# Substitutions in a minibinder against an MSMEG_0570 family protein

The target is an MSMEG_0570 family nitrogen starvation response protein from Rhodospirillales.

Target sequence: MPEMWFDISWPDGREERCYSPSLIVRERLTEDTAYALPAFMARAEEALREASARVQAKYGFPCSRALGQIERLQASAKSFDHQPGALVRVRQFLDKG

Starting minibinder: DDDDVDVVVVDIDGEEIEIDEGESLNPYLHPYFKDIISFLKSADKDPNVKIVLEEKGNILDIRFRDEDGDSIVIRLKKKNGKYYIIAVYPFQ

Backbone model:
């Protein structure tokens, strides 16, 4: 399955290029779209965990890069736990790194 | 007594690769160390799995491609003559 990247903007404007080992992110997120922080996190984590689960089903161990991306997203999101209405903007998808 | 579980030999260019569990820096991979070693040993003996080693600086990628075209890389970091698993992910 082709890997991909998705660029986001955190509520403070900081940009991050996120990794996914599969295209499932395209089914869970939409380009040029702002999400409430909890909705973004739910969608992104579900996509990345599903991508990692496919690796684990085949080989017996998870995709560490996908799980690391989840951890980085979770760490960044903590900075905004106290901001009602915080938005994360999905800017673009990149199919080639 | 010699603990061979911590050493995996991949013979692509005549290189023996010693892999140490004790400094795995990825918490998601540490519980799977034995599973990854088992995979390395099985894949090394499978004539239908293509193995390519690529080393840049202190990073060694061991890339595996099976007959179905599925691919995975196990990335290792070299430190003090030993290798440590730092990432596992599919590639194209």
């Amino acid at each position: 399955m082709p890997e991909m990247w998705f660029d986001i903007s955190w509520p403070d404007g900081r940009e991050e290029r996120c990794y996914s080992p599969s295209l499932i992110v395209r089914e869970r997120l939409t380009e040029d779209t702002a999400y409430a922080l909890p909705a973004f996190m739910a969608r992104a984590e579900e996509a990345l965990r599903e991508a990692s689960a496919r690796v684990q089903a085949k080989y017996g161990f998870p995709c560490s890069r996908a799980l690391g991306q989840i951890e980085r997203l979770q760490a960044s999101a903590k900075s905004f736990d106290h901001q009602p209405g915080a938005l994360v903007r999905v800017r673009q998808f990149l199919d080639k790194g | 007594d010699d603990d061979d579980v911590d050493v995996v030999v991949v013979d692509i260019d005549g290189e023996e690769i010693e892999i140490d569990e004790g400094e795995s820096l990825n918490p998601y991979l540490h519980p799977y160390f034995k599973d990854i070693i088992s995979f390395l040993k099985s894949a090394d003996k499978d004539p239908n799995v293509k193995i390519v080693l690529e080393e840049k600086g202190n990073i060694l990628d061991i890339r595996f491609r099976d007959e179905d075209g599925d691919s995975i890389v196990i990335r290792l970091k070299k430190k003090n003559g030993k290798y440590y698993i730092i990432a596992v992910y599919p590639f194209q």

All structures and outcomes described here are computed, not measured by experiment.

1. The starting design is the first incumbent. After L29F and D68P, the modelled interface is plausibly less stable, and neither substitution is kept. Binder Leu29 rests against target Ser64, while binder Asp68, in another loop, only grazes target Lys58. The variant cannot be placed reliably on the target. A bulkier ring or a stiffer, less acidic loop could be responsible, but the pair does not separate these effects.

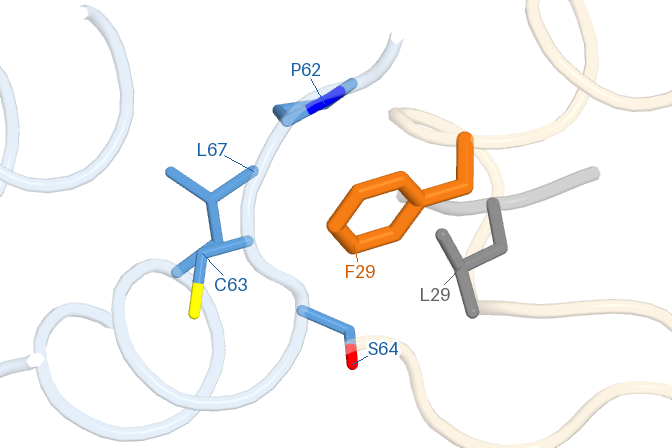
L29F beside target Pro62, Ser64 and Leu67, with the old side chain gray, the new one orange and target residues blue. The close-ups each come from a single predicted structure, whose polar contacts are dashed; some don't hold up in repeat predictions, and the text doesn't count them.

2. Variant F39I is predicted to be strongly affinity-lowering and is discarded. Phe39, in the binder's first helix, lies against target Tyr59 and Phe61. With isoleucine there, no dependable binding arrangement emerges. Both side chains are hydrophobic, so the position probably also needs the reach or flat face of a ring to meet these aromatic neighbours.

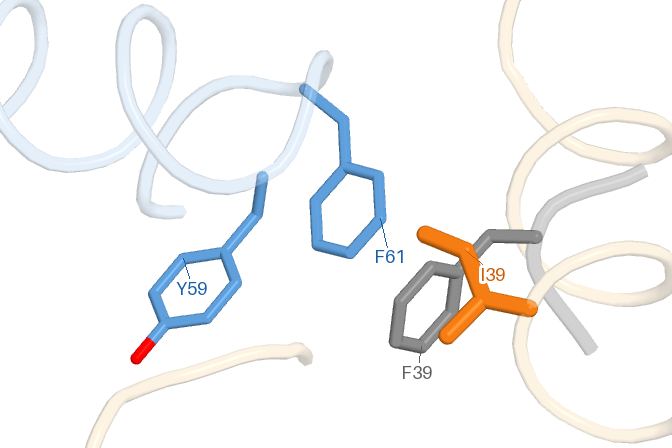
F39I with target Tyr59 and Phe61.

3. V88H appears, in the prediction, to impair binding, so valine stays. Val88, on binder strand 6, touches target Phe61 and forms hydrogen bonds through its backbone with target Ser64. The variant's position on the target is uncertain. Histidine may be too large for a site where the two main chains approach so closely.

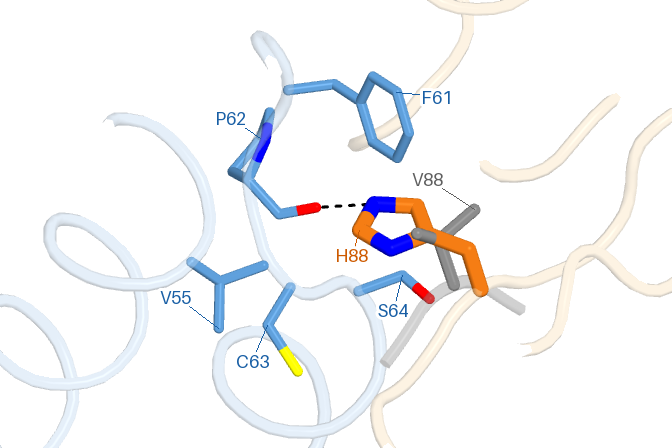
V88H among target Val55, Phe61, Pro62 and Ser64.

4. Carrying Y32T and Y89L, the computed complex appears far less stable than the incumbent, which stands. In a binder loop, Tyr32 hydrogen-bonds to target Gln56 and lies across Gln56, Phe61 and Pro62. On binder strand 6, Tyr89 leans on target Arg65. The variant has no convincing placement, possibly because both replacements offer less surface, although neither can be blamed alone.

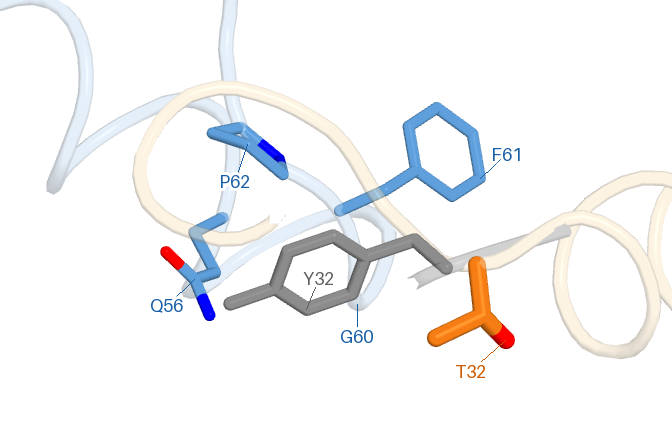
Y32T laid onto the earlier design's pose, near target Gln56, Phe61 and Pro62.

5. With L29Q and D35F in place, predicted binding falls sharply, and the pair is dropped. Binder Leu29, which contacts target Ser64, becomes polar. Binder Asp35, a helix residue that only skims target Gly60 and Phe61, becomes aromatic. A ring near Phe61 could in principle add packing, but the modelled complex is too uncertain to show any, or to reveal which substitution does the harm.

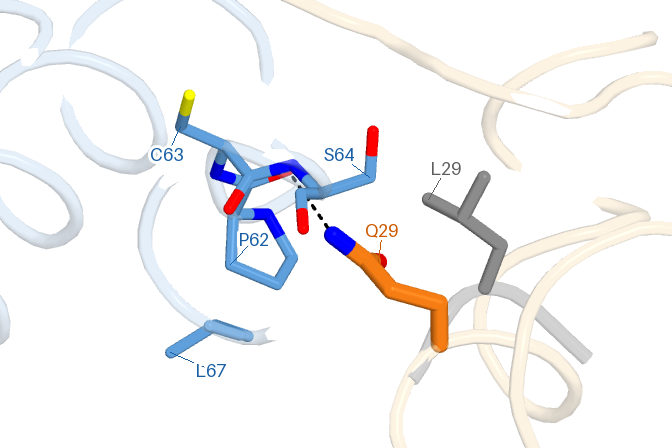
L29Q beside target Pro62, Ser64 and Leu67.

6. Following I86T and A87E, computed affinity for the target increases, and this variant becomes the incumbent. Both positions lie on binder strand 6 and originally just brush target Ser64. Thr86 does no more, whereas Glu87 reaches target Arg65 and forms a salt bridge. Elsewhere, binder Asp68 gains a salt bridge with target Lys58, binder Gln92 meets target Met1, and binder Arg75 comes near the like-charged target Arg65. Charge pairing is a reasonable explanation for the gain, though a contribution from Thr86 cannot be excluded.

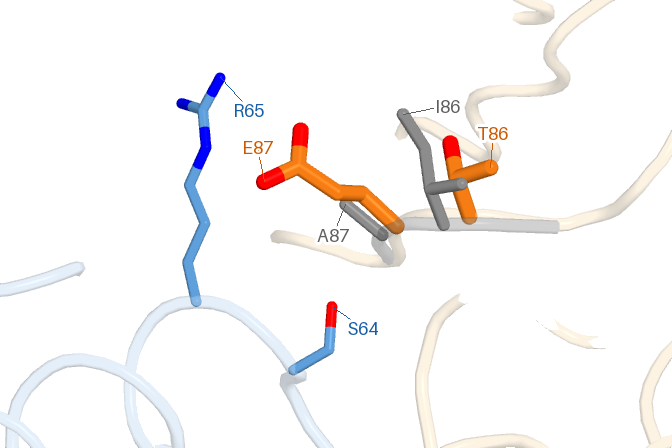
A87E and I86T with target Ser64 and Arg65.

7. After Y32Q and Q92R, the predicted interface is plausibly much less stable, and the incumbent is retained. Binder Tyr32 gives up the ring that covers target Gln56, Phe61 and Pro62, while the binder's last residue, next to target Met1, gains a positive side chain. No trustworthy complex results. Glutamine's ability to hydrogen-bond may be a poor substitute for aromatic surface, but Arg92 could also contribute.

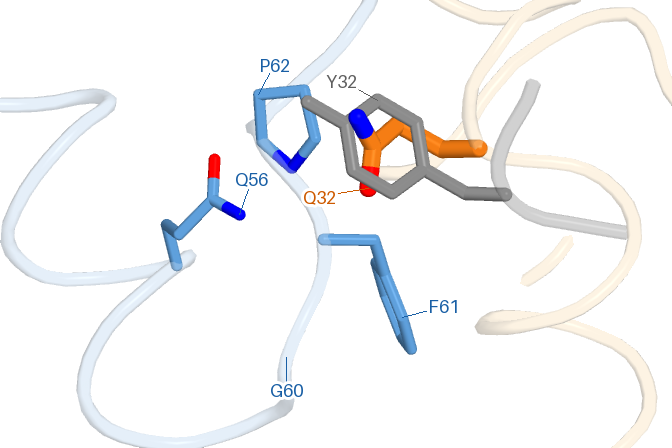
Y32Q near target Gln56, Phe61 and Pro62.

8. Variant I72N is computed to be strongly affinity-lowering and is rejected. Ile72, on binder strand 5, sits against target Tyr59. Asparagine keeps that contact and adds a hydrogen bond, and binder Phe64 and Asp66 also engage Tyr59. Meanwhile, packing is lost between binder Asp70 and target Lys58, and between binder Gln92 and target Met1. The new hydrogen bonds probably fail to repay the cost of putting a polar amide in a hydrophobic patch.

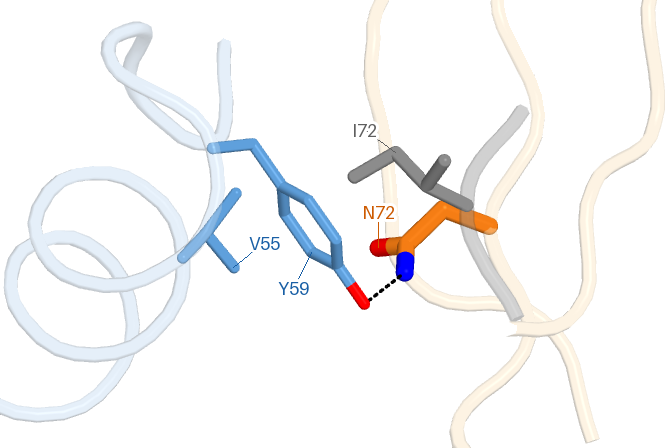
I72N with target Val55 and Tyr59.

9. V88T appears to improve modelled binding and is carried forward. Threonine has nearly the shape of valine, and it preserves both the contact with target Phe61 and the backbone hydrogen bonding to target Ser64. Its hydroxyl adds hydrogen bonds to the target backbone at Pro62 and Ser64. Binder Ile72 and Ile74 now touch target Phe61, although binder Tyr32 loses its hydrogen bond to target Gln56. Compared with histidine in trial 3, threonine seems to supply polarity without disturbing the fit.

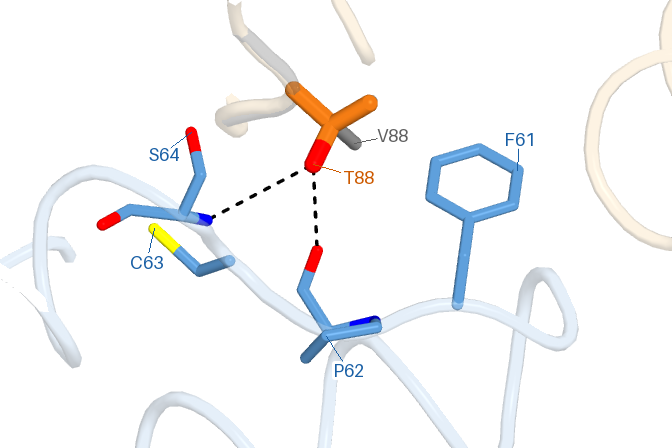
V88T alongside target Phe61, Pro62, Cys63 and Ser64.

10. Carrying E87F, the predicted complex appears far less stable than the incumbent, so glutamate remains. Binder Glu87 both lies against target Arg65 and pairs with its charge, whereas phenylalanine offers only the packing. Binder Arg75 is no longer close to that arginine, but this does not rescue the variant. The single substitution suggests that negative charge is what makes Glu87 valuable.

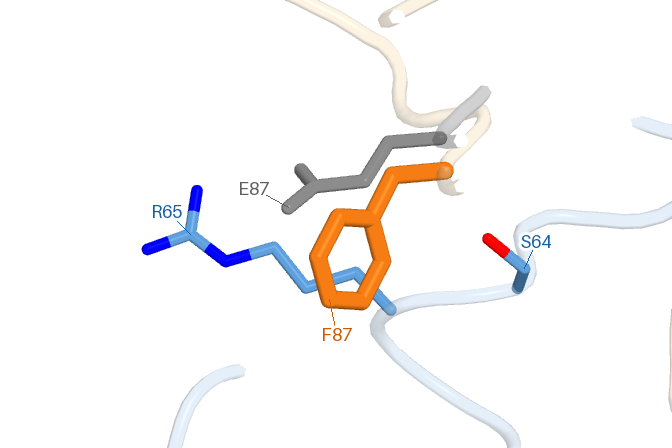
E87F with target Ser64 and Arg65.

11. With Y32L and I72K in place, computed binding falls steeply, and neither is adopted. In the incumbent, binder Tyr32 and Ile72 both contact target Phe61, and Ile72 also meets target Tyr59. The variant finds no reliable position on the target. A charge in this hydrophobic patch is probably costly, in keeping with trial 8, but the missing tyrosine ring may matter too.

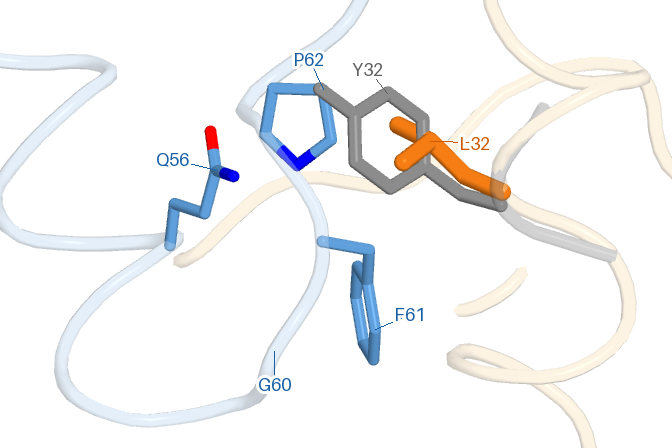
Y32L laid onto the earlier design's pose, near target Gln56, Phe61 and Pro62.

12. Following I72Y, expected affinity decreases greatly relative to the incumbent, which keeps isoleucine. Tyrosine retains the contacts with target Tyr59 and Phe61, reaches target Val55 and hydrogen-bonds to the backbone of target Pro62. Binder Glu87 loses its packing against target Arg65. These contacts do not readily explain so large a decline. One possibility is that the ring crowds a space better suited to isoleucine.

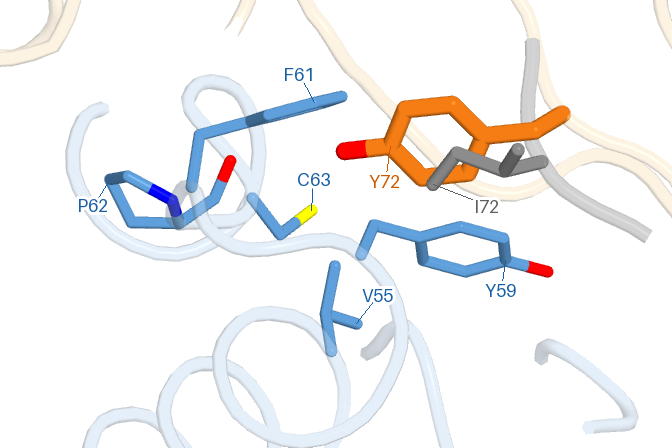
I72Y among target Val55, Tyr59, Phe61 and Pro62.

13. After D68K and Y89L, the computed interface is plausibly far less stable, and the variant is set aside. Binder Asp68 pairs with target Lys58, but lysine in its place makes no lasting contact with the target. Binder Leu89 still touches target Arg65, as tyrosine does, while binder Glu87 stops packing there. Reversing a charge near Lys58 is a likely cost, though the effect of leucine is not isolated.

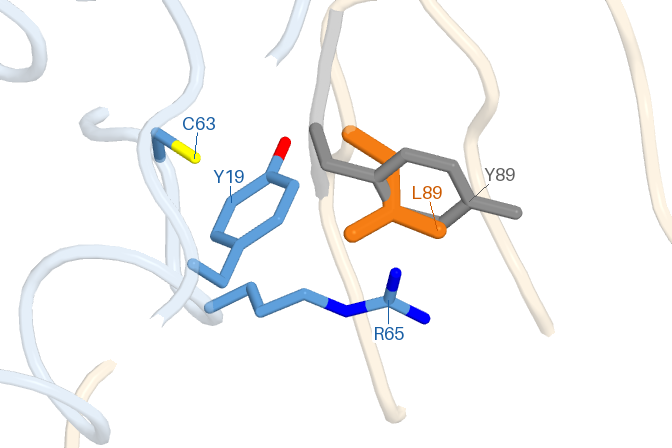
Y89L with target Tyr19, Cys63 and Arg65.

14. Variant Y28H is predicted to be affinity-enhancing and becomes the incumbent. Tyr28, in a binder loop, rests on Leu67 in a target helix. Histidine maintains this contact and adds a hydrogen bond to target Glu71. The smaller ring seems to provide enough packing surface while placing a hydrogen-bond donor within reach of the carboxylate.

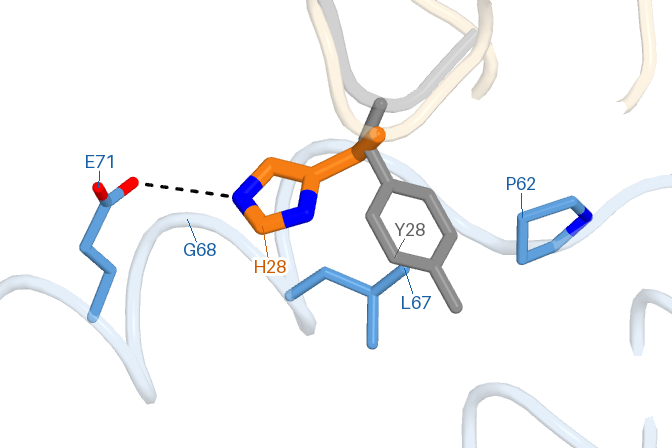
Y28H near target Leu67, Gly68 and Glu71.

15. Y89F appears to have essentially no effect on predicted binding, and the incumbent keeps tyrosine. Either ring at binder position 89 lies against target Arg65. Because the two side chains differ only by a hydroxyl, that group probably contributes little here.

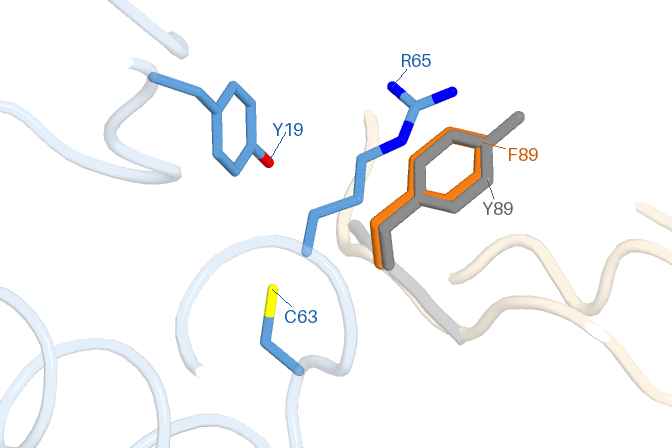
Y89F with target Tyr19, Cys63 and Arg65.

16. Carrying Y32A and F39W, the modelled complex appears less stable than the incumbent, and both are discarded. Binder Ala32 still touches target Phe61 but no longer reaches target Gln56 or Pro62. Binder Trp39 meets target Tyr59 and Phe61, just as phenylalanine does. The reduced coverage at position 32 could account for the decline, but whether tryptophan softens or deepens it is unresolved.

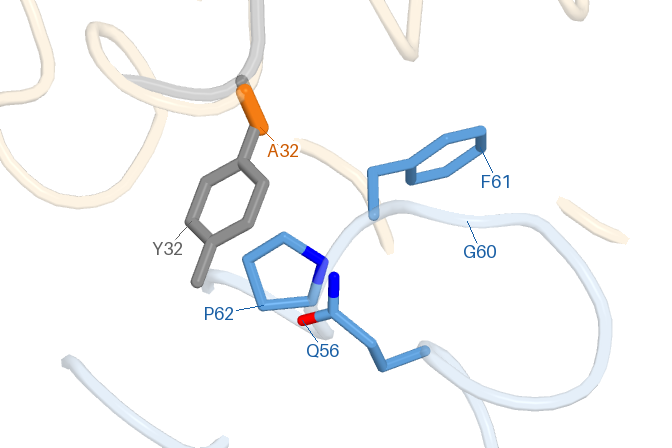
Y32A near target Gln56, Phe61 and Pro62.

17. With D70P and Y89R in place, predicted binding falls, leaving the incumbent unchanged. On binder strand 5, proline keeps Asp70's packing against target Lys58 and gains a backbone hydrogen bond to target Tyr59, but the salt bridges from binder positions 68 and 70 to Lys58 disappear. Binder Arg89 pairs with target Glu3 and still touches target Arg65, now bringing like charges together. The lost pairing and added repulsion may together outweigh the new contacts.

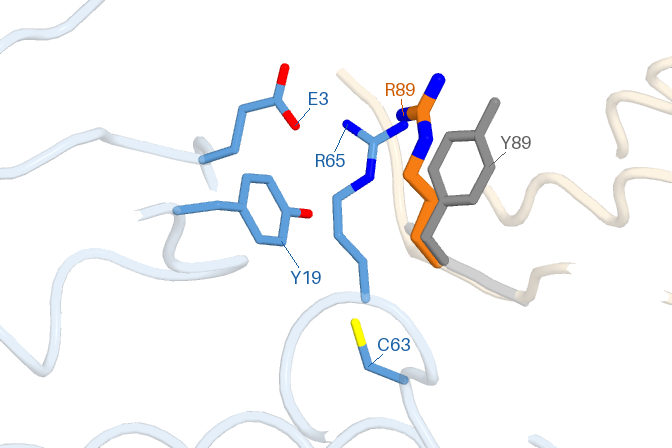
Y89R among target Glu3, Tyr19, Cys63 and Arg65.

18. Following I36V, computed affinity is roughly maintained, and the incumbent retains isoleucine. Both side chains, in the binder's first helix, contact target Phe61. Valine is one carbon smaller but similarly branched and hydrophobic, which apparently suffices at this position.

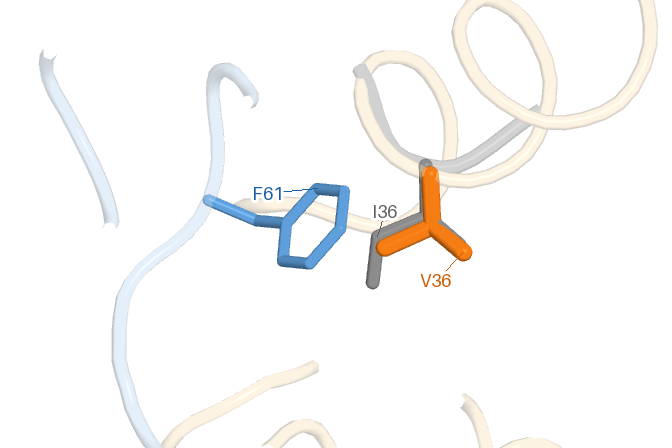
I36V beside target Phe61.

The best design overall is the incumbent established in trial 14. It carries Y28H, I86T, A87E and V88T, and is predicted to bind far better than the starting design, with a confidently modelled interface.

Final minibinder: DDDDVDVVVVDIDGEEIEIDEGESLNPHLHPYFKDIISFLKSADKDPNVKIVLEEKGNILDIRFRDEDGDSIVIRLKKKNGKYYITETYPFQ

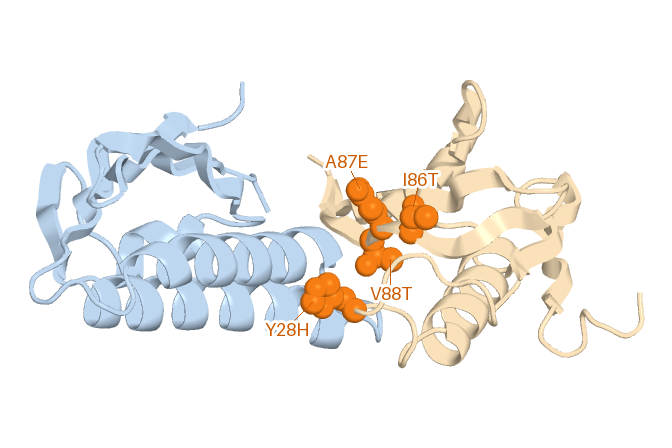
The whole final complex, with the target pale blue, the binder pale orange and side chains that differ from the start as orange spheres.

The predictions favor a binder that surrounds target Tyr59 and Phe61 with hydrophobic side chains, supplied here by Tyr32, Ile36, Phe39, Ile72 and Ile74. Binder position 39 does far better with phenylalanine than with isoleucine, position 72 prefers isoleucine to a polar amide or a bulky ring, and position 36 accepts isoleucine or valine. Binder Tyr32 and Leu29 seem worth retaining, although they are only ever replaced alongside other residues.

Around this patch, the predictions favor polar groups matched to specific partners. Binder position 88 suits threonine, which hydrogen-bonds to the target backbone at Pro62 and Ser64, and position 28 suits histidine, which serves both target Leu67 and Glu71. Target Arg65 is best met by glutamate at binder position 87 and tyrosine or phenylalanine at 89, while target Lys58 pairs with binder aspartates at 66, 68 and 70. The changes to avoid are removing the acidic partners of these basic residues, putting bulky rings at binder positions 72 or 88, and giving up hydrophobic character at 72 for extra hydrogen bonds.